The binder covers a mixed surface on a DUF2442 domain-containing protein from Treponema. Helices and strands contribute aromatic and aliphatic side chains, while neighbouring loops add basic and acidic groups and the target's N-terminal residues. The binder, a 69-residue miniprotein, meets this surface with a long loop, its second helix and its last strand.

Target sequence: MFKWAVTAVQPNPDFTLLITFAKGKKRLFDCKTIFNRKYAERLKDIDFFMKAKADHQTVMWTEDLDISPEFLYENSVKVK

Starting binder sequence: GTKDVIMRNATPEQVEGIKAALDAEGLEYTVDGNTVTATVEALDDPRIFMSPEERAARDIAYKFNVEVQ

Modelled complex:
Amino acid sequence: MFKWAVTAVQPNPDFTLLITFAKGKKRLFDCKTIFNRKYAERLKDIDFFMKAKADHQTVMWTEDLDISPEFLYENSVKVK
Amino acid sequence: GTKDVIMRNATPEQVEGIKAALDAEGLEYTVDGNTVTATVEALDDPRIFMSPEERAARDIAYKFNVEVQ
């Protein structure tokens, strides 16, 4: 299992994602940093954002909207 | 555009299984020894967002326990 494989996610009302990666590593990703990207437009809706799930070893909102786990890992900060 | 999903260090049995799965998904790929490279559609900002084809290729690699690069 790669270090960036996502096993769990908790979306927060401030548009951050608390992501659990392989080996129980937890990192916090601020999704606002990608809000200027074309495919992130729907993520600005808090009710939609809060539906984030861990699936396919990454963070997914719909079958047409998921984020690369490598990107999430590389652009997040350690917690604990 | 397109991008590559690179599946490295596969055993011969894993390569055959991956080829069959990629064929079933209709994805284009090449094989070079222990490496299978699937060429998939890329979205704008392809390092951030995954196309359905990229996700399918990654799921195949995970099914066969092969590392994606």
């Amino acid at each position: 299992m790669f270090k960036w494989a996502v096993t769990a996610v908790q979306p927060n009302p401030d548009f951050t994602l608390l992501i659990t990666f392989a080996k129980g590593k937890k990192r916090l990703f601020d999704c606002k940093t990608i809000f200027n990207r074309k495919y992130a437009e729907r993520l600005k809706d808090i009710d939609f954002f809060m539906k984030a799930k861990a699936d396919h070893q990454t963070v997914m909102w719909t079958e047409d909207l998921d984020i690369s786990p490598e990107f999430l890992y590389e652009n997040s900060v350690k917690v604990k | 555009g397109t991008k590559d999903v690179i599946m490295r260090n596969a055993t011969p049995e894993q390569v055959e299984g991956i080829k069959a799965a990629l064929d079933a998904e209709g994805l284009e790929y090449t094989v070079d020894g222990n490496t299978v490279t699937a060429t998939v559609e890329a979205l704008d900002d392809p390092r951030i967002f995954m196309s359905p084809e990229e996700r399918a290729a990654r799921d195949i690699a995970y099914k066969f326990n092969v590392e994606v690069q």

All structures and binding effects described here are computed, and none has been measured. Each design makes one or two changes to the binder that is the running best, and is compared with it.

## Design 1: R47H+P52K

R47H+P52K is predicted to strengthen binding. In the binder's loop, Arg47 only grazes the target's Ser68 and Phe71, whereas His47 rests against the Phe71 ring. In the second helix, Pro52 hardly reaches the target's Asp64, but Lys52 forms salt bridges with both Glu63 and Asp64. A ring beside a ring and a positive charge beside two acids are both plausible gains, though their shares cannot be separated. This design becomes the running best.

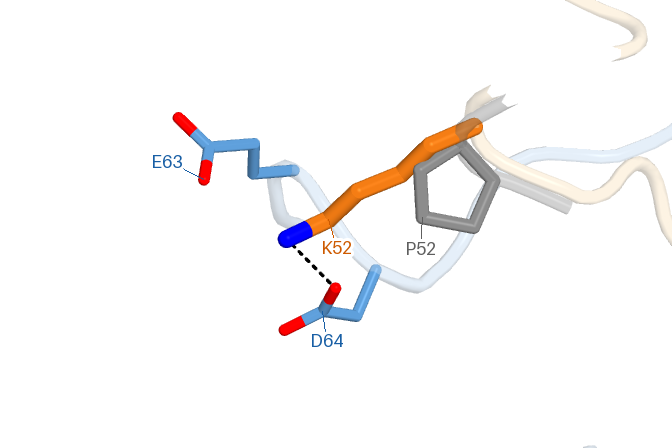
P52K beside the target's Glu63 and Asp64, with the old side chain in gray, the new one in orange and target residues in blue. Here and below, any dashes link polar atoms that lie close in one sampled model; the text follows the consensus of the predictions, so the two can differ.

## Design 2: L43F

L43F gives a poorer predicted binder. Phenylalanine lies against the target's Tyr39, as leucine does, but finds no further partner, and the binder's Asp44 loses its own contact with that tyrosine. The extra bulk seems to bring nothing to this loop position, and Leu43 stays.

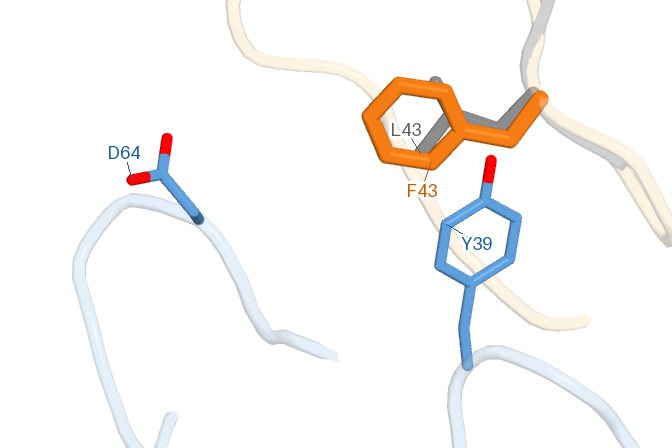
L43F with the target's Tyr39 and Asp64.

## Design 3: F49Y+K52Y

With F49Y+K52Y, computed binding goes down sharply. In the running best, the binder's Phe49 nestles among the target's Ile34, Arg37, Tyr39, Ala40 and Leu65, and Lys52 pairs with two acids. The new design cannot be placed reliably on the target, so its contacts are unknown. A hydroxyl in a largely nonpolar pocket could be costly, as could the lost charge. Neither change is kept.

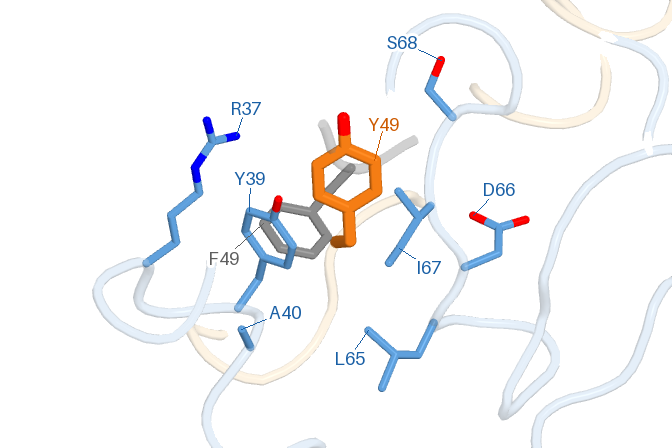
F49Y amid the target's Arg37, Tyr39, Ala40 and Leu65.

## Design 4: Y62M+V66S

Y62M+V66S ranks worse and is dropped. In the binder's second helix, Met62 touches the same target residues as Tyr62, namely Phe2 and Gln57, while Ser66 gives up valine's faint contact with Phe2. Elsewhere, the binder's Lys52 loses its salt bridge to the target's Glu63. A flexible chain may cover this patch less well than a ring, but the serine could equally be responsible.

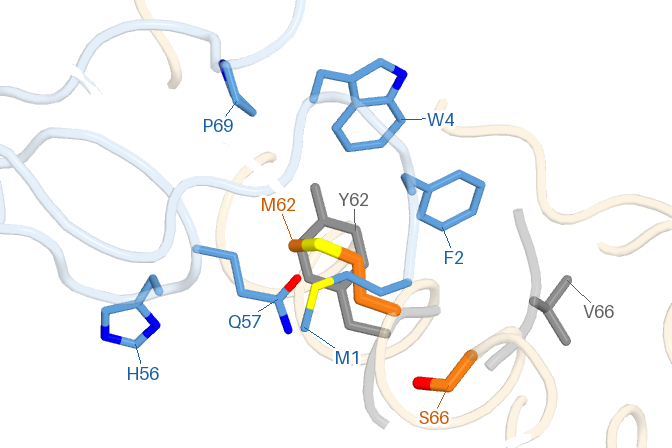
Y62M+V66S near the target's Phe2, Trp4 and Gln57.

## Design 5: D45G

D45G is predicted to weaken binding greatly. The binder's Asp45 forms a salt bridge with the target's Arg37, and glycine has no side chain to replace it. The bridges from binder Asp44 to target Lys38 and from binder Lys52 to target Glu63 also disappear, and a few new contacts nearby do not compensate. The aspartate, which stays, probably both matches a charge and steadies the loop.

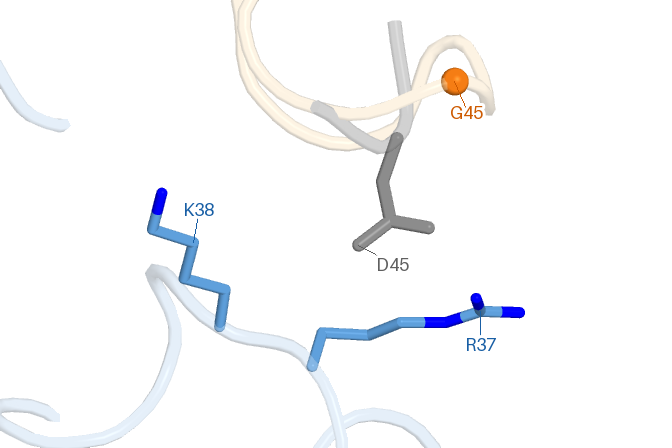
D45G opposite the target's Arg37 and Lys38.

## Design 6: D59F

Computed binding goes down with D59F. Asp59, in the binder's second helix, hydrogen-bonds to the target's His56; phenylalanine can lean on the histidine but cannot make that bond. The binder's Lys52 also loses both salt bridges, although its Tyr62 gains the target's Trp4. A polar partner appears to suit His56 better, and Asp59 is retained.

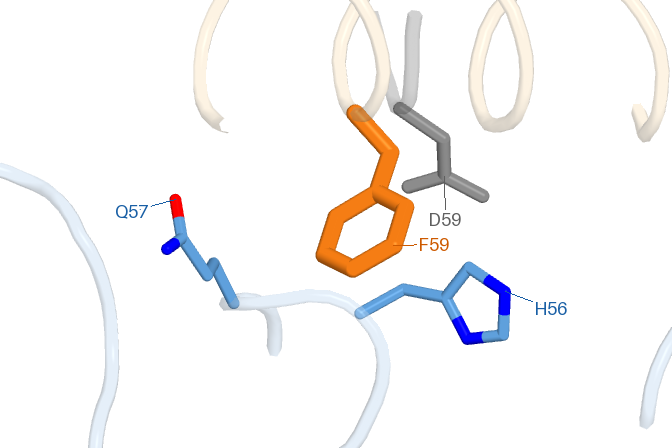
D59F beside the target's His56 and Gln57.

## Design 7: V66T

V66T leaves predicted binding essentially unchanged. Threonine has nearly the shape of valine and brushes the target's Phe2 just as lightly. This peripheral loop position seems to tolerate a hydroxyl without profiting from it, so the running best stands.

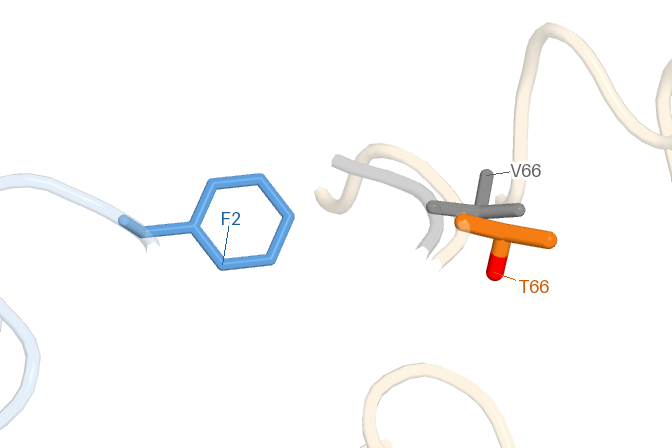
V66T near the target's Phe2.

## Design 8: H47E+E67R

H47E+E67R ranks about level with the running best and is not adopted. Glu47 trades histidine's contact with the target's Phe71 for glancing approaches to Arg37, Ser68 and Phe71. In the binder's last strand, Arg67 lies against the target's Phe2, as glutamate does. Either both changes matter little or their effects cancel.

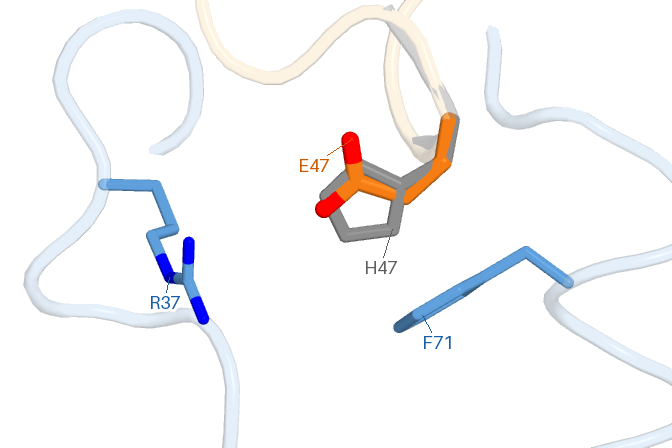
H47E near the target's Arg37 and Phe71.

## Design 9: L43K+E67L

L43K+E67L yields a better predicted binder. Lys43 preserves leucine's contact with the target's Tyr39 and adds a hydrogen bond to the backbone of the target's Asp64. Lysine suits such a site because its hydrocarbon stem can lie along a ring while its amino group reaches a carbonyl. Leu67 keeps the contact with the target's Phe2 and offers it a nonpolar neighbour in place of an acid. Either change may supply the gain, and both enter the running best.

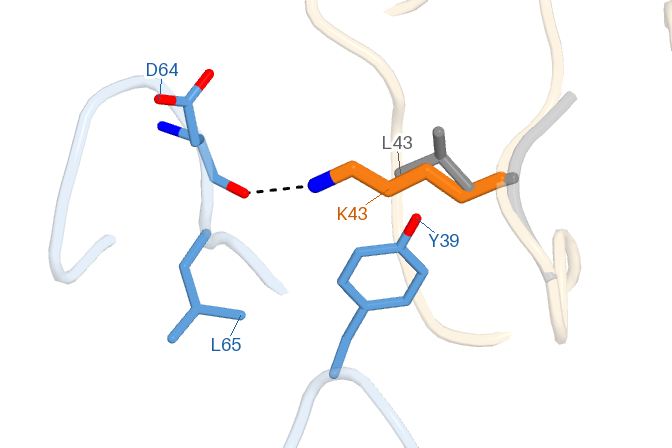
L43K with the target's Tyr39, Asp64 and Leu65.

## Design 10: D45E+N65H

D45E+N65H is predicted to weaken binding. Glu45 maintains the salt bridge to the target's Arg37, and the binder's position 65 has no lasting contact as either asparagine or histidine. However, the binder's Ile48 and Phe49 both lose the target's Ile34, and Phe49 also loses Ala40. The longer acid might displace the loop, but this pair cannot establish that. Both changes are discarded.

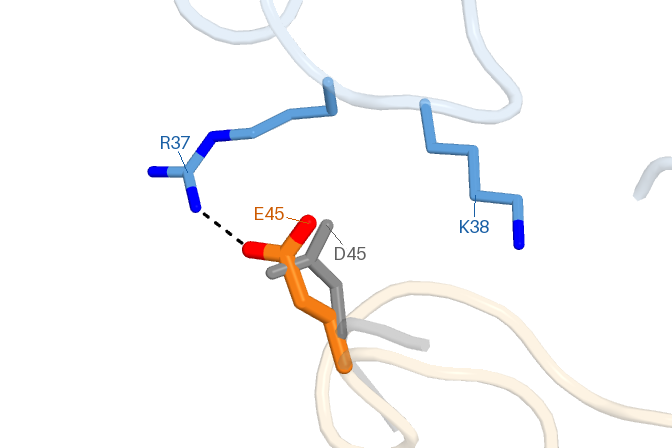
D45E facing the target's Arg37 and Lys38.

## Design 11: F49L

F49L ranks far worse. Of the pocket that surrounds the binder's Phe49, leucine touches only the target's Tyr39, leaving Ile34, Arg37, Ala40 and Leu65 behind. The loop's other contacts rearrange: binder Asp45 and Ile48 now meet that tyrosine, while Lys43 loses its contacts and Asp44 its salt bridge. Being nonpolar is apparently not enough here, and the pocket seems to need the size and flat shape of phenylalanine, which is kept.

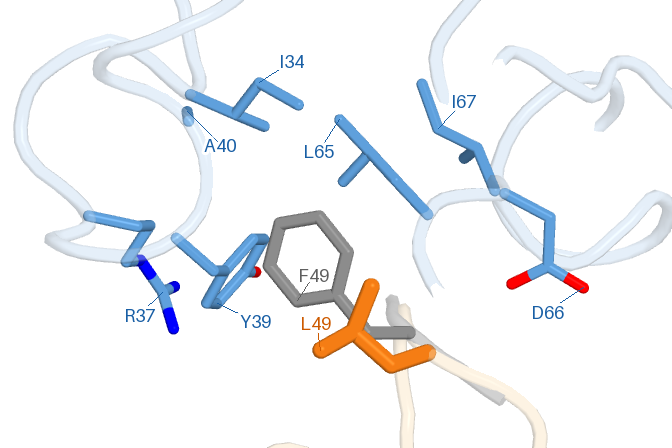
F49L among the target's Ile34, Arg37, Tyr39, Ala40 and Leu65.

## Design 12: D45F+Y62A

D45F+Y62A makes a much poorer predicted binder. Phe45 still touches the target's Arg37 but cannot form a salt bridge. Ala62 is too short to reach the target's Phe2 and scarcely meets Gln57, both of which tyrosine contacts. The result agrees with the cost of D45G, though the missing ring may contribute too. The running best is unaltered.

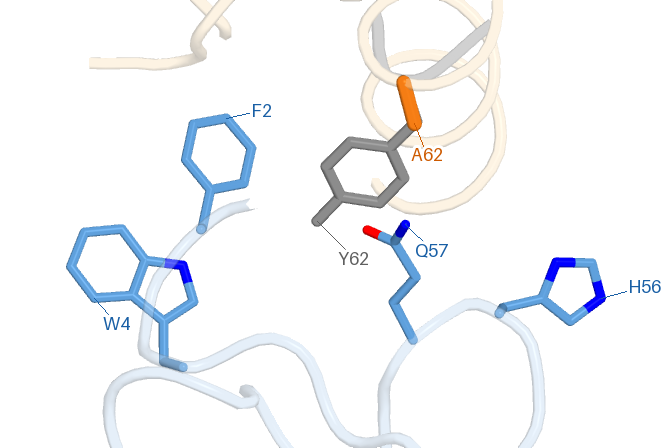
Y62A near the target's Phe2, Trp4, His56 and Gln57.

## Design 13: H47M+D59Y

Computed binding falls steeply with H47M+D59Y. Met47 only skims the target's Ser68 and Phe71, giving up histidine's closer fit to the ring. Tyr59 spreads over the target's His56 and Gln57 but lacks aspartate's hydrogen bond. As with D59F, an aromatic contact seems a poor substitute for that bond, although the methionine may share the cost. Neither is carried forward.

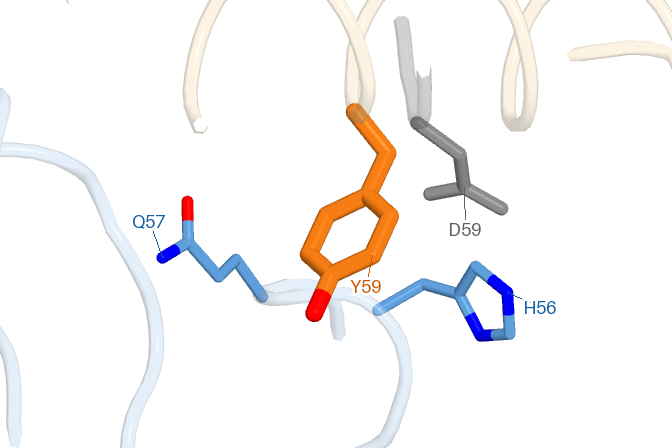
D59Y next to the target's His56 and Gln57.

## Design 14: N65H

N65H alone ranks worse and is set aside. Neither side chain at this binder loop position holds a contact with the target, so the interface offers no clear explanation. The result does show that the loss in design 10 need not come from D45E.

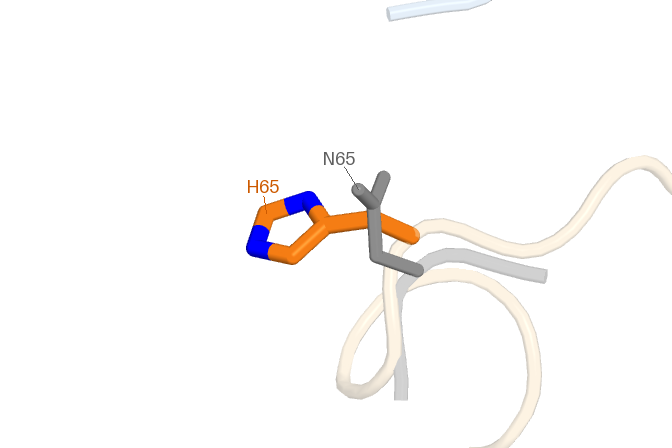
N65H, with no target residue close enough to be drawn.

## Design 15: V68L

With V68L, computed binding goes up. In the binder's last strand, Val68 hardly reaches the target's Phe2, whereas the longer leucine settles against both Phe2 and Trp4. The binder's Arg58 also gains contacts with the target's Trp4 and Pro69. One extra carbon appears to close a gap beside the two aromatic rings, and Leu68 joins the running best.

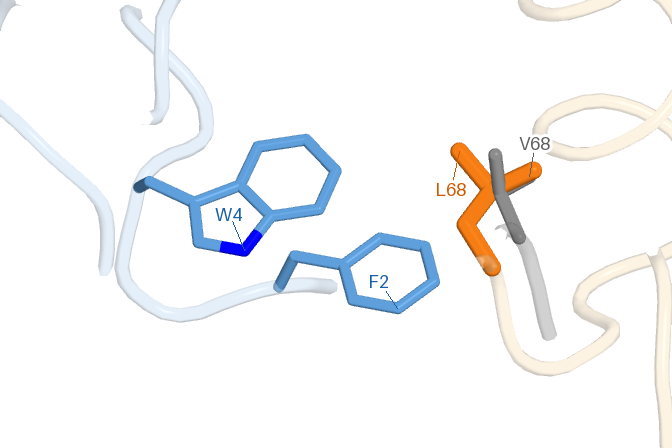
V68L against the target's Phe2 and Trp4.

## Design 16: K3Y+L67R

K3Y+L67R is predicted to weaken binding substantially. Position 3, in the binder's first strand, makes no sustained target contact before or after, and Arg67 loses leucine's light touch on the target's Phe2. Binder Arg58 and Tyr62 both part from the target's Trp4, and binder His47 from Phe71. Arginine at 67 was tolerated in design 8, in different company, so the cause may be indirect and remains unassigned. Neither change is kept.

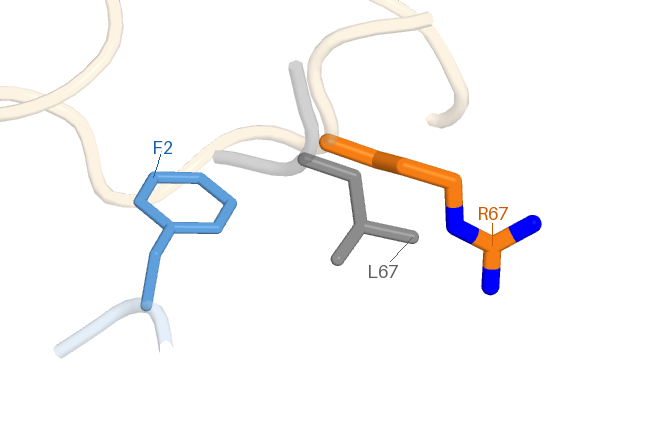
L67R near the target's Phe2.

## Design 17: R55K+D59H

R55K+D59H ranks far below the running best. In the binder's second helix, Lys55 preserves arginine's salt bridge to the target's Asp66 and its hydrogen bond to the Glu63 backbone, but no longer lies against His56, Met60 and Glu63. His59 touches the target's His56 without hydrogen-bonding to it. Arginine's broad, flat end may matter beyond its charge, though the lost aspartate could also account for the decline. Both changes are dropped.

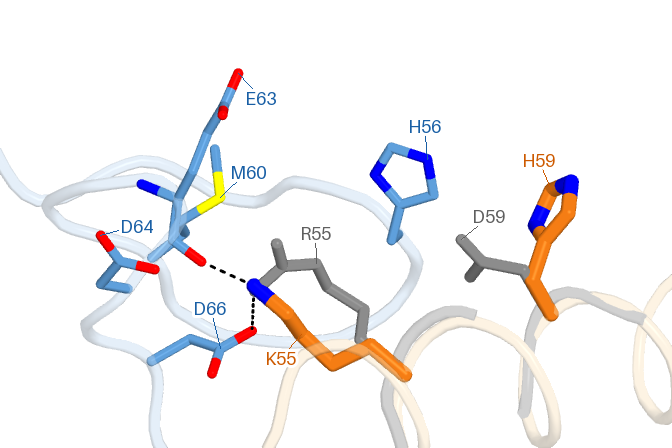
R55K+D59H with the target's His56, Met60, Glu63 and Asp66.

## The resulting complex

The best design overall is design 15, which carries L43K+R47H+P52K+E67L+V68L. It is a far better predicted binder than the starting sequence, and its interface is modelled with confidence.

Final binder sequence: GTKDVIMRNATPEQVEGIKAALDAEGLEYTVDGNTVTATVEAKDDPHIFMSKEERAARDIAYKFNVLLQ

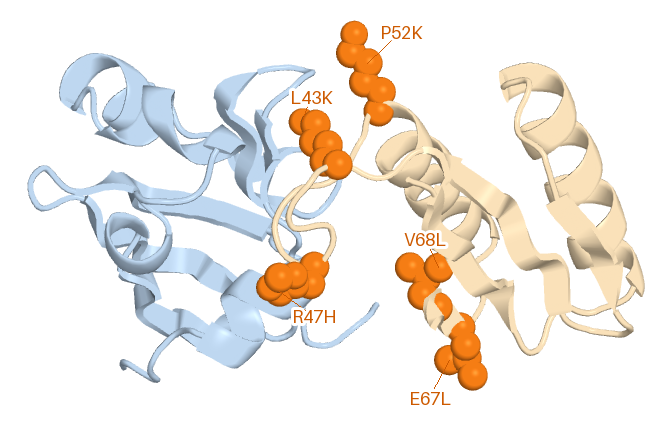
The whole final complex, with the target in pale blue, the binder in pale orange and side chains that differ from the start as orange spheres.

## What the target wants

The predictions favor a nonpolar anchor in the binder's loop, with Phe49 filling the pocket around the target's Ile34, Tyr39, Ala40 and Leu65. Beside it, binder Ile48 forms a backbone hydrogen bond with the target's Ser68, and binder Met50 covers Thr58 and Pro69, although neither was varied. A second nonpolar patch, the target's Phe2 and Trp4, is well served by binder Tyr62 and a side chain with leucine's reach at 68.

Around these patches, the models favor matched charges and hydrogen bonds. Binder Asp44 and Asp45 face the target's Lys38 and Arg37, while binder Lys52, Arg55 and Arg58 meet its Asp64, Asp66 and Glu70. Binder Asp59 bonds to the target's His56, and binder Lys43 spans the target's Tyr39 and Asp64 backbone. Lys43, His47, Lys52 and Leu67 arrived in pairs, so their individual worth is uncertain.

The predictions argue against shrinking the anchor at 49, removing the acid at 45, replacing Asp59 with a ring, or putting phenylalanine at 43. Even positions without a target contact call for care, as histidine at 65 shows.